# Mutating a nanobody against a DUF448 domain-containing protein

Our target is a DUF448 domain-containing protein from the Terrabacteria group.

Here is its sequence: MTKKVPIRTCIACRASSDKRTLVRFVCGADGVVALDASGKMAGRGAYVCADEACFAKACEKRLLGGRLRTKVGNDDYERLRADFDAYMRTSSAASAGDR

And here is our starting nanobody, numbered sequentially along the chain: QVQLQESGGGLVQAGGSLRLSCAASGNIRSFYSMGWYRQAPGKEREFVAAIFYGDGTLYADSVKGRFTISRDNAKNTVYLQMNSLKPEDTAVYYCASLDGIYWGQGTQVTVSS

Folding the sequences together gives this model.
Amino acid sequence: MTKKVPIRTCIACRASSDKRTLVRFVCGADGVVALDASGKMAGRGAYVCADEACFAKACEKRLLGGRLRTKVGNDDYERLRADFDAYMRTSSAASAGDR
Amino acid sequence: QVQLQESGGGLVQAGGSLRLSCAASGNIRSFYSMGWYRQAPGKEREFVAAIFYGDGTLYADSVKGRFTISRDNAKNTVYLQMNSLKPEDTAVYYCASLDGIYWGQGTQVTVSS
């Protein structure tokens, strides 16, 4: 019997994790929101498709603060956009070498 | 202004280890998401490892399990521990901010067979 992975939904487009790859964001103990590249950070998560359109919508509509129950300002979104873009580049490069 | 300085490169035999350091100075409040890249002669620069705010990490598959990125916020320094080195790891290693704005000058790593 295989262990079930919880199904998560994208906060921007509502797609589920069984159909789309999602990126996790967490609010750390210090109240600062971070991209959780390892998936192992403790805390409440917000999920966005690994896709520029969904992340752009999350930023435009400022969706992270409500889901994570913390204030997320313009500087935070700029930092997270840079981290999201880096994550998209590096996760693609990392998987290209797994043969 | 942020300035990045790599150190710790050198010549090492295959199977050996090196620890690279990247010291940051200047206005570093946006410093927390950093990466290591490398470029061998005649090749394009490639991603090696990243450390994000909150210490989430990501590695290129070619180095996963052998390299470890870490940081010491008190020293404003990011490290790359490189174990089980192979000749194909020979390159100039650069640290950089993940937004691509700030780059160090690079440190040479040479792995002999």

Every structure and binding effect here is a computer prediction, not a measurement.

## 1. Positions 29 and 53

We begin with two mutations, R to S at position 29 and Y to W at position 53, and computed binding goes up. Position 29, in CDR1, makes no lasting contact either way. In CDR2, tyrosine hydrogen-bonds to target D30 and rests on the strand residues V32 and A34. Tryptophan gives up that bond, keeps the packing and reaches target R79. Its larger ring probably explains the gain, though neither mutation is tested alone. We carry both forward as the parent sequence.

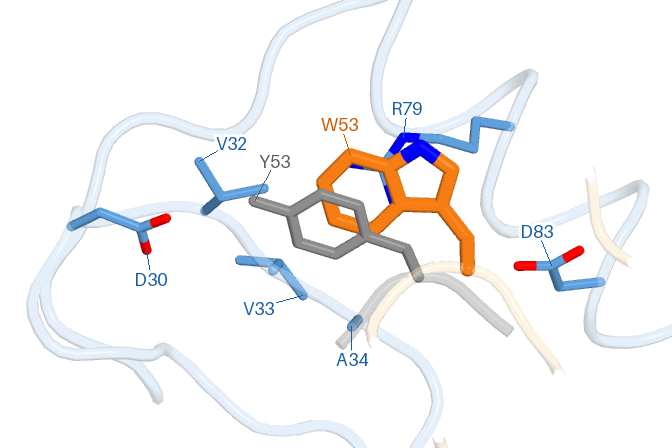
Y to W at position 53, with the old side chain gray, the new one orange, and target residues including D30, V32, A34 and R79 blue. Throughout, dashed lines are the polar contacts of just the one model drawn; the description keeps to bonds found in a majority of the models.

## 2. Position 55

Now take D to G at position 55. Predicted affinity is essentially unchanged. Neither residue at this CDR2 position holds a contact with the target, which may be why removing the charge matters so little. We keep D55.

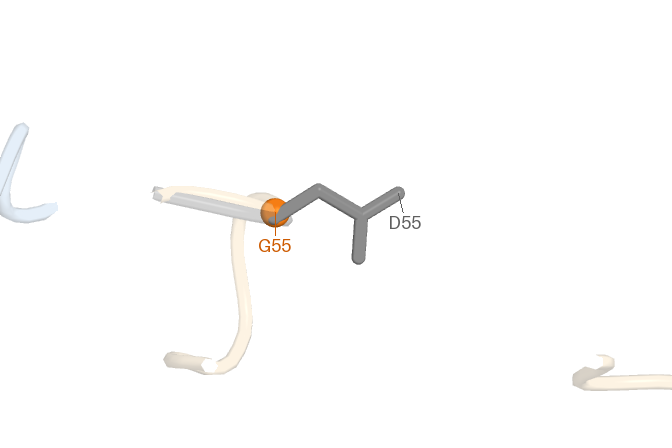
D to G at position 55, with no target residue near enough to draw.

## 3. Position 54

Next door, G to N at position 54 is predicted to impair binding severely. The glycine just grazes target A34 and M41, and with asparagine the nanobody has no reliable placement. A polar amide may be a poor neighbor for those nonpolar side chains.

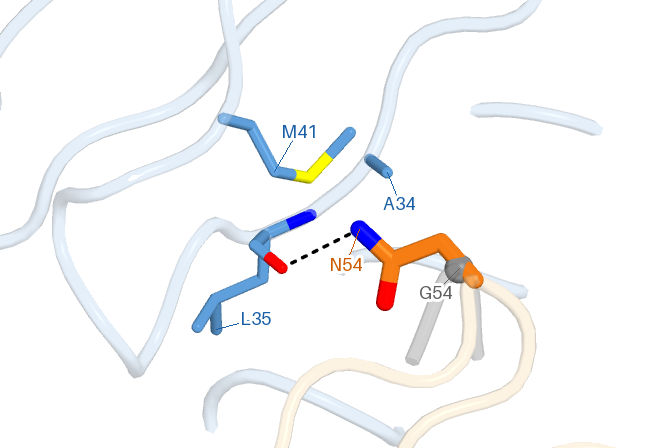
G to N at position 54, beside target A34, L35 and M41.

## 4. Position 99

Over in CDR3, D to N at position 99 comes out behind in the prediction. Both residues only brush target R89, but the amide has no negative charge, so we may be losing an attraction to that arginine. Farther away, the backbone hydrogen bond between nanobody D61 and target A94 disappears.

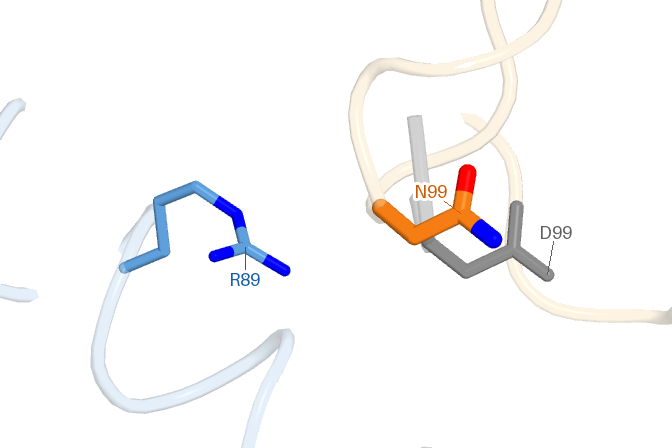
D to N at position 99, near target R89.

## 5. Position 56

With G to R at position 56, computed binding drops sharply. This CDR2 glycine sits lightly against the target loop residues A37, S38 and M41, while the arginine design yields no trustworthy complex. A long, charged side chain is plausibly more than that space can hold.

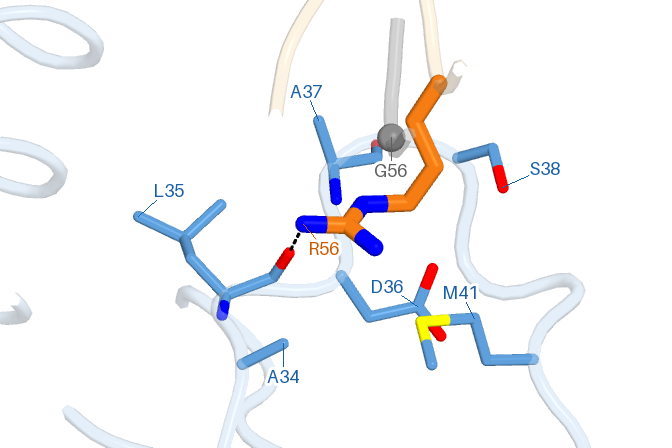
G to R at position 56, facing target A34 through S38 and M41.

## 6. Position 52

What about F to Q at position 52? Predicted affinity falls steeply. The phenylalanine, in CDR2, lies against target A37 and the helix residues D83, A86 and Y87. With glutamine, the binding mode becomes uncertain, suggesting that a flexible polar chain cannot replace the ring's broad hydrophobic face.

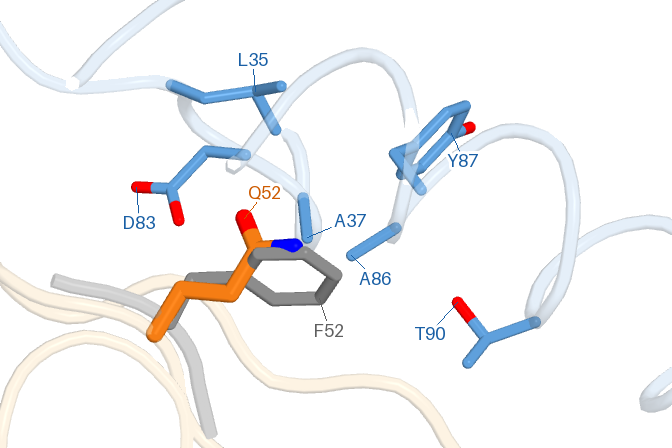
F to Q at position 52, overlaid on the parent's pose near target A37, D83, A86 and Y87.

## 7. Position 52 again

At the same site, F to W at position 52 underperforms in silico. Tryptophan adds target L35 and T90 and a hydrogen bond to the D83 backbone. But it lets go of target A86, and nanobody L58 loses target Y87. Notice that new contacts need not add up to a gain: the bigger ring may be disturbing the packing around it.

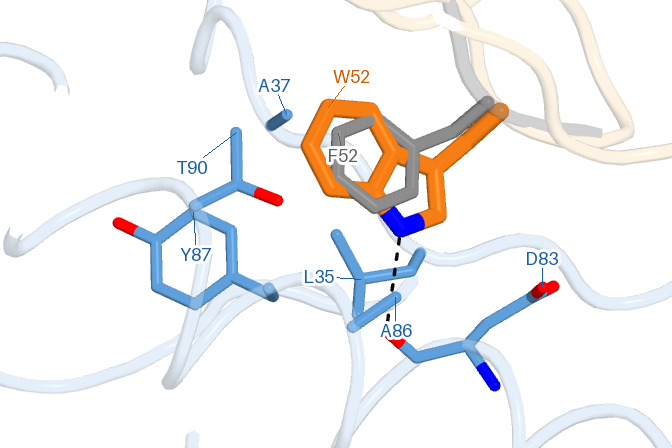
F to W at position 52, among target L35, D83, A86, Y87 and T90.

## 8. Position 99 again

D to I at position 99 sends computed binding far down. Isoleucine trades the faint contact with target R89 for packing against A82. Meanwhile, nanobody W53 loses target R79, and nanobody D61 loses its bond to target A94. As with asparagine, the missing charge may matter, though the local contacts do not explain those distant losses.

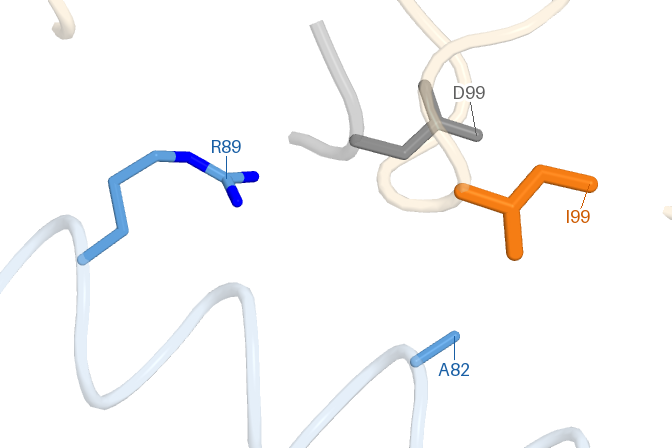
D to I at position 99, with target A82 and R89.

## 9. Positions 53 and 58

Here we pair W to Y at position 53 with L to N at position 58, and predicted affinity falls. Tyrosine keeps target A34 and finds M41, but loses V32 and R79. The CDR2 leucine covers Y87, T90, S91 and A94 on the target helix; asparagine holds only T90, albeit with a hydrogen bond. The nanobody shifts, its framework F47 leaves target A93 and A94, and its D61 bond breaks. Either mutation could be responsible.

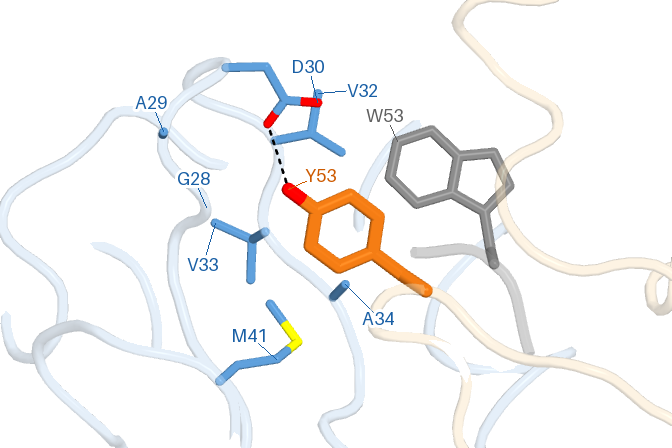
W to Y at position 53, near target D30, V32, A34 and M41.

## 10. Positions 53 and 58 again

This design combines W to E at position 53 with L to T at position 58, and it comes out far behind in the prediction. No dependable complex emerges. Both replacements are smaller and more polar, so we probably sacrifice packing on the target's strand and helix at once.

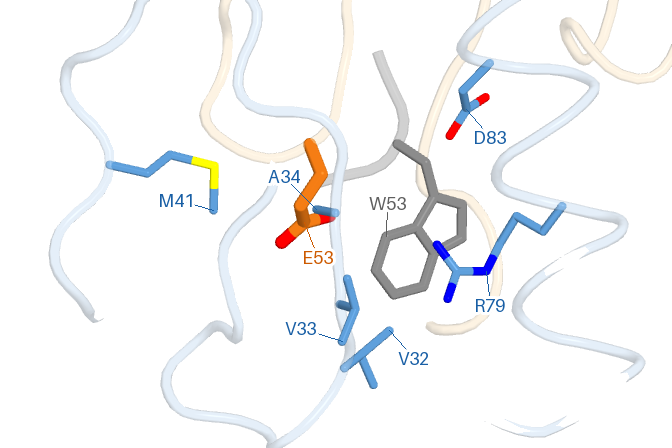
W to E at position 53, beside target V32, A34, R79 and D83.

## 11. Positions 33 and 52

Together, S to R at position 33 and F to L at position 52 are predicted to impair binding greatly. In the parent sequence, S33 of CDR1 hydrogen-bonds to target D83, which the F52 ring also touches. You might expect arginine to pair with that aspartate, yet the design finds no convincing position. Crowding by arginine, loss of the ring, or both could be the cause.

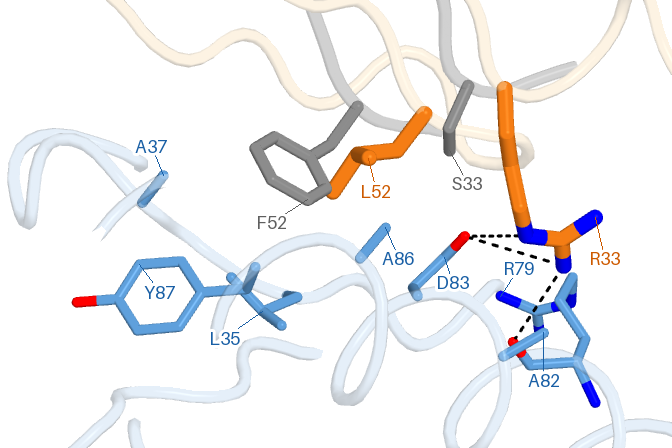
S to R at position 33 and F to L at position 52, around target A37, D83, A86 and Y87.

## 12. Positions 58 and 99

Now consider L to D at position 58 with D to Y at position 99. Computed binding plunges, and the geometry is too uncertain to read. We have put a charge where leucine meets the target helix and removed one near target R89. Both are plausible costs, and we cannot separate them.

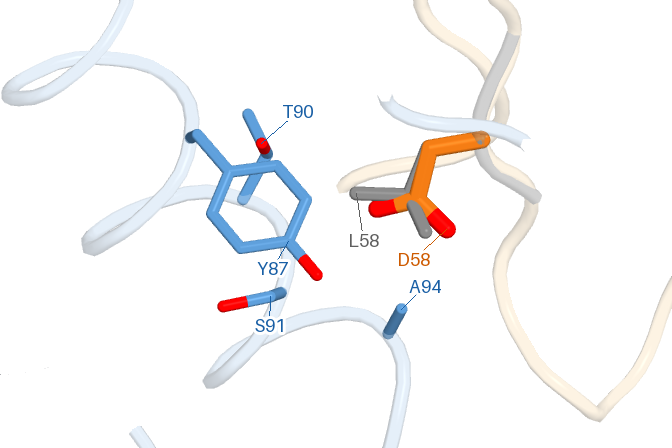
L to D at position 58, superimposed on the parent's pose with target Y87, T90, S91 and A94.

## 13. Positions 52 and 54

F to L at position 52 plus G to L at position 54 comes out about level in the prediction. L52 touches only target L35 and D83, while L54 settles against target A34 and M41. The nanobody moves: its L58 swaps target S91 for A86, its D61 hydrogen-bonds to target S91, and its F47 loses target A93 and A94. Perhaps nonpolar packing at 54 offsets the missing ring. The parent sequence stays as it is.

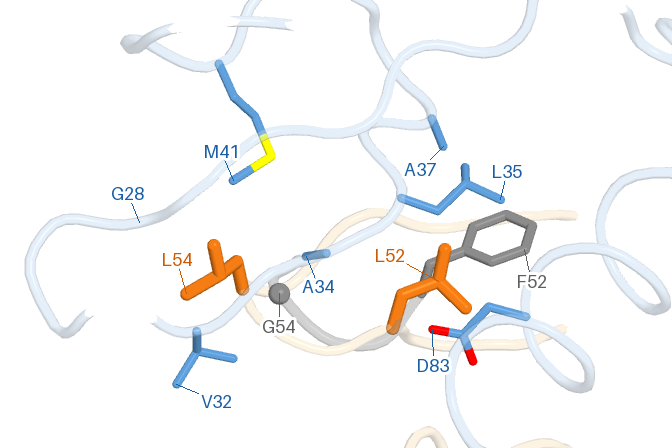
F to L at position 52 and G to L at position 54, with target A34, L35, M41 and D83.

## 14. Position 56 again

With G to S at position 56, predicted affinity rises. Where glycine only skims the surface, serine hydrogen-bonds to the backbone of target L35 and A37 and nestles against D36, A37 and M41. This mutation comes alone, so we can credit it. Compare arginine at the same site: serine seems short enough to fit, with a hydroxyl that suits the backbone's polar groups. S56 joins the parent sequence.

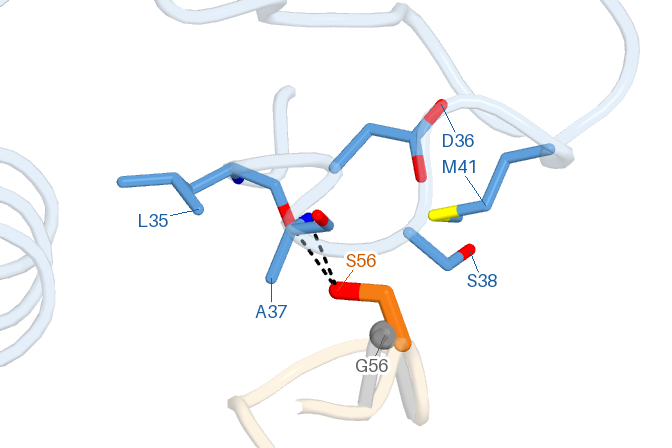
G to S at position 56, against target L35 through S38 and M41.

## 15. Positions 31 and 58

F to I at position 31 with L to N at position 58 underperforms the new parent sequence in silico. Position 31, in CDR1, has no stable contact before or after. Asparagine exchanges leucine's spread along the helix for a hydrogen bond to the target's T90 backbone. As in design 9, nanobody F47 loses target A93 and A94, and the D61 bond goes. That repetition points toward position 58, without proving it.

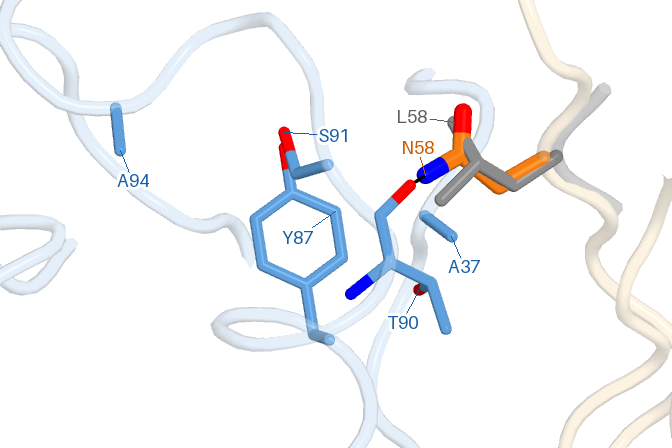
L to N at position 58, alongside target Y87, T90, S91 and A94.

## 16. Positions 53 and 56

When we make W to N at position 53 and S to R at position 56, computed binding goes down a long way. The nanobody cannot be placed with any certainty. We have removed both the ring that covers target V32, A34 and R79 and the hydroxyl that bonds to the target backbone. Recall, too, that arginine at 56 fares badly by itself.

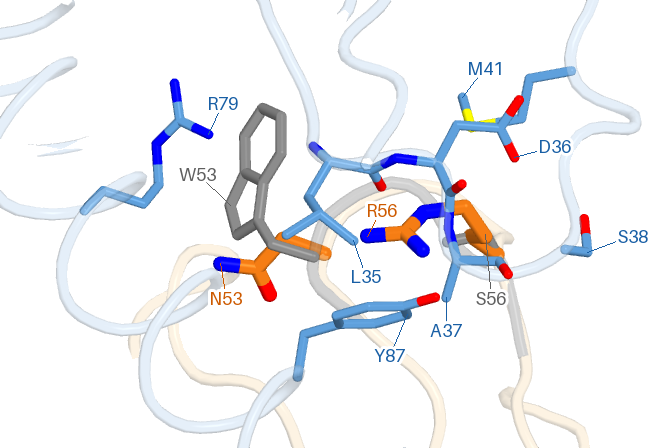
W to N at position 53 and S to R at position 56, laid over the parent's pose near target L35, A37, M41 and R79.

## 17. Positions 52 and 58

F to L at position 52 and L to M at position 58 together underperform badly in silico. L52 touches only target L35. Methionine keeps target Y87 and T90 and adds A37, but drops S91 and A94. As the nanobody shifts, its F47 loses target A93 and A94, and its S56 loses target M41. Both replacements are hydrophobic, so shape appears to matter as well.

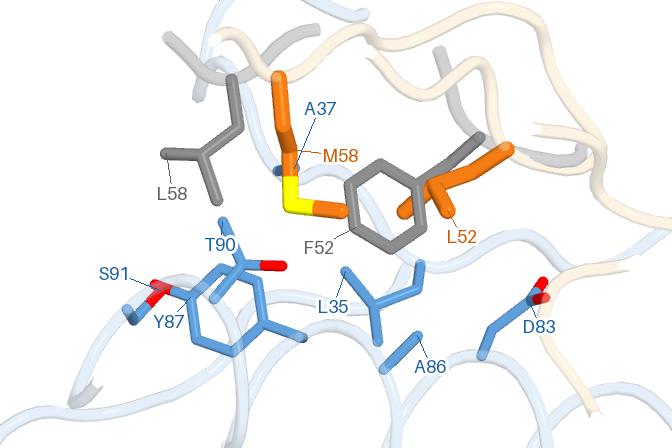
F to L at position 52 and L to M at position 58, among target L35, A37, Y87 and T90.

## 18. Position 54 again

For G to D at position 54, predicted affinity falls heavily, and no credible bound arrangement appears. Like asparagine, aspartate brings a polar group toward target A34 and M41. Since leucine is tolerated here in design 13, polarity may matter more than size, although that design also changes position 52.

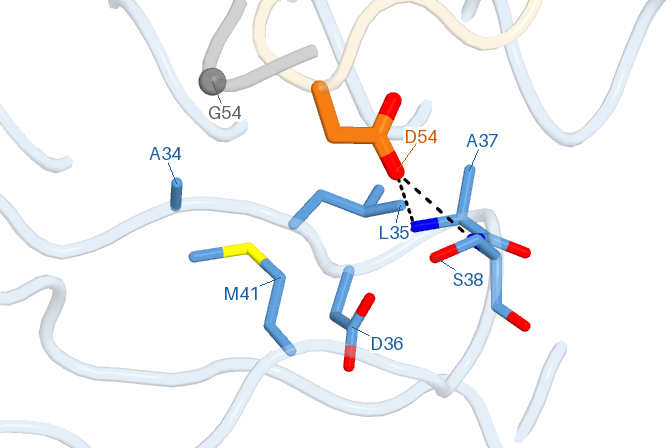
G to D at position 54, near target A34, D36 and M41.

## 19. Positions 33 and 57

S to R at position 33 with T to L at position 57 lands far behind in the prediction, with no well-defined complex. The CDR2 threonine has only glancing contact with target A37 and S38, whereas the serine bonds to target D83. Both designs containing R33 fare poorly, which makes it a suspect, but it is never tested alone.

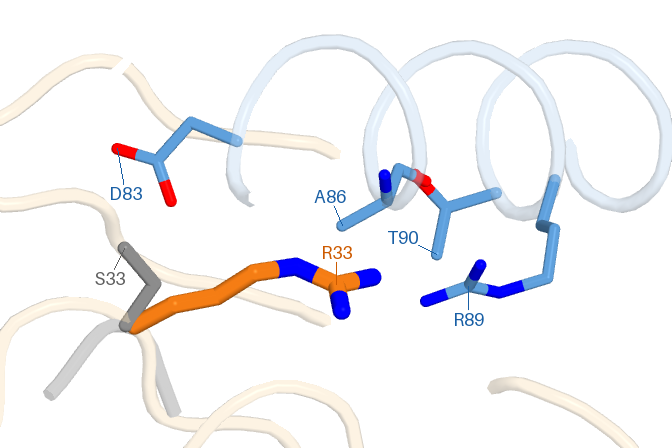
S to R at position 33, placed on the parent's pose beside target D83, A86, R89 and T90.

## What this target wants

Our best sequence is design 14, which carries R to S at position 29, Y to W at position 53 and G to S at position 56. It comes out far ahead of the start in the prediction, and its interface is modelled with moderate confidence.

Here is that sequence: QVQLQESGGGLVQAGGSLRLSCAASGNISSFYSMGWYRQAPGKEREFVAAIFWGDSTLYADSVKGRFTISRDNAKNTVYLQMNSLKPEDTAVYYCASLDGIYWGQGTQVTVSS

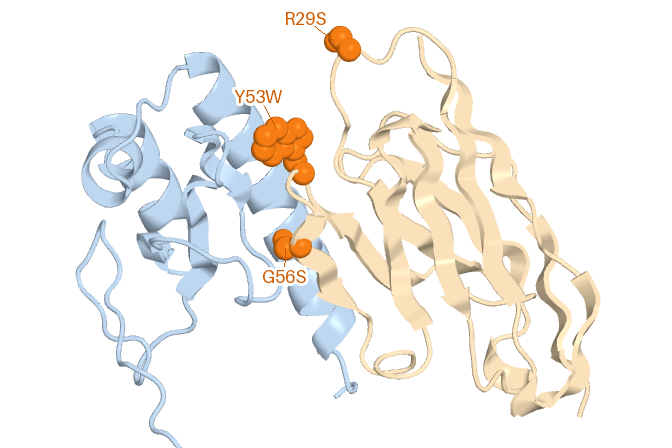
The whole final complex, with the target pale blue, the nanobody pale orange, and side chains that differ from the start as orange spheres.

So what do the predictions favor? CDR2 carries much of the interface, using hydrophobic side chains of particular shapes: phenylalanine at 52 and leucine at 58 against the target helix, and probably tryptophan at 53 across target V32, A34 and R79. At 56, they favor a small serine that can hydrogen-bond to the target backbone.

Around that core, the favored nanobody keeps S33 bonded to target D83, F47 against the helix, and backbone hydrogen bonds from D61 and L98 to target A94 and R89, respectively. It also keeps aspartate at 99, slight as its contact looks.

The predictions argue against polar side chains in place of the nanobody's G54, arginine at 56, glutamine or tryptophan at 52, and neutral replacements at 99. Less firmly, because the evidence comes from paired mutations, they suggest avoiding arginine at 33 and small polar or charged residues at 53 and 58. On this target, a new hydrogen bond is predicted to help when it adds to the packing already there, and it does not seem to pay for packing given up.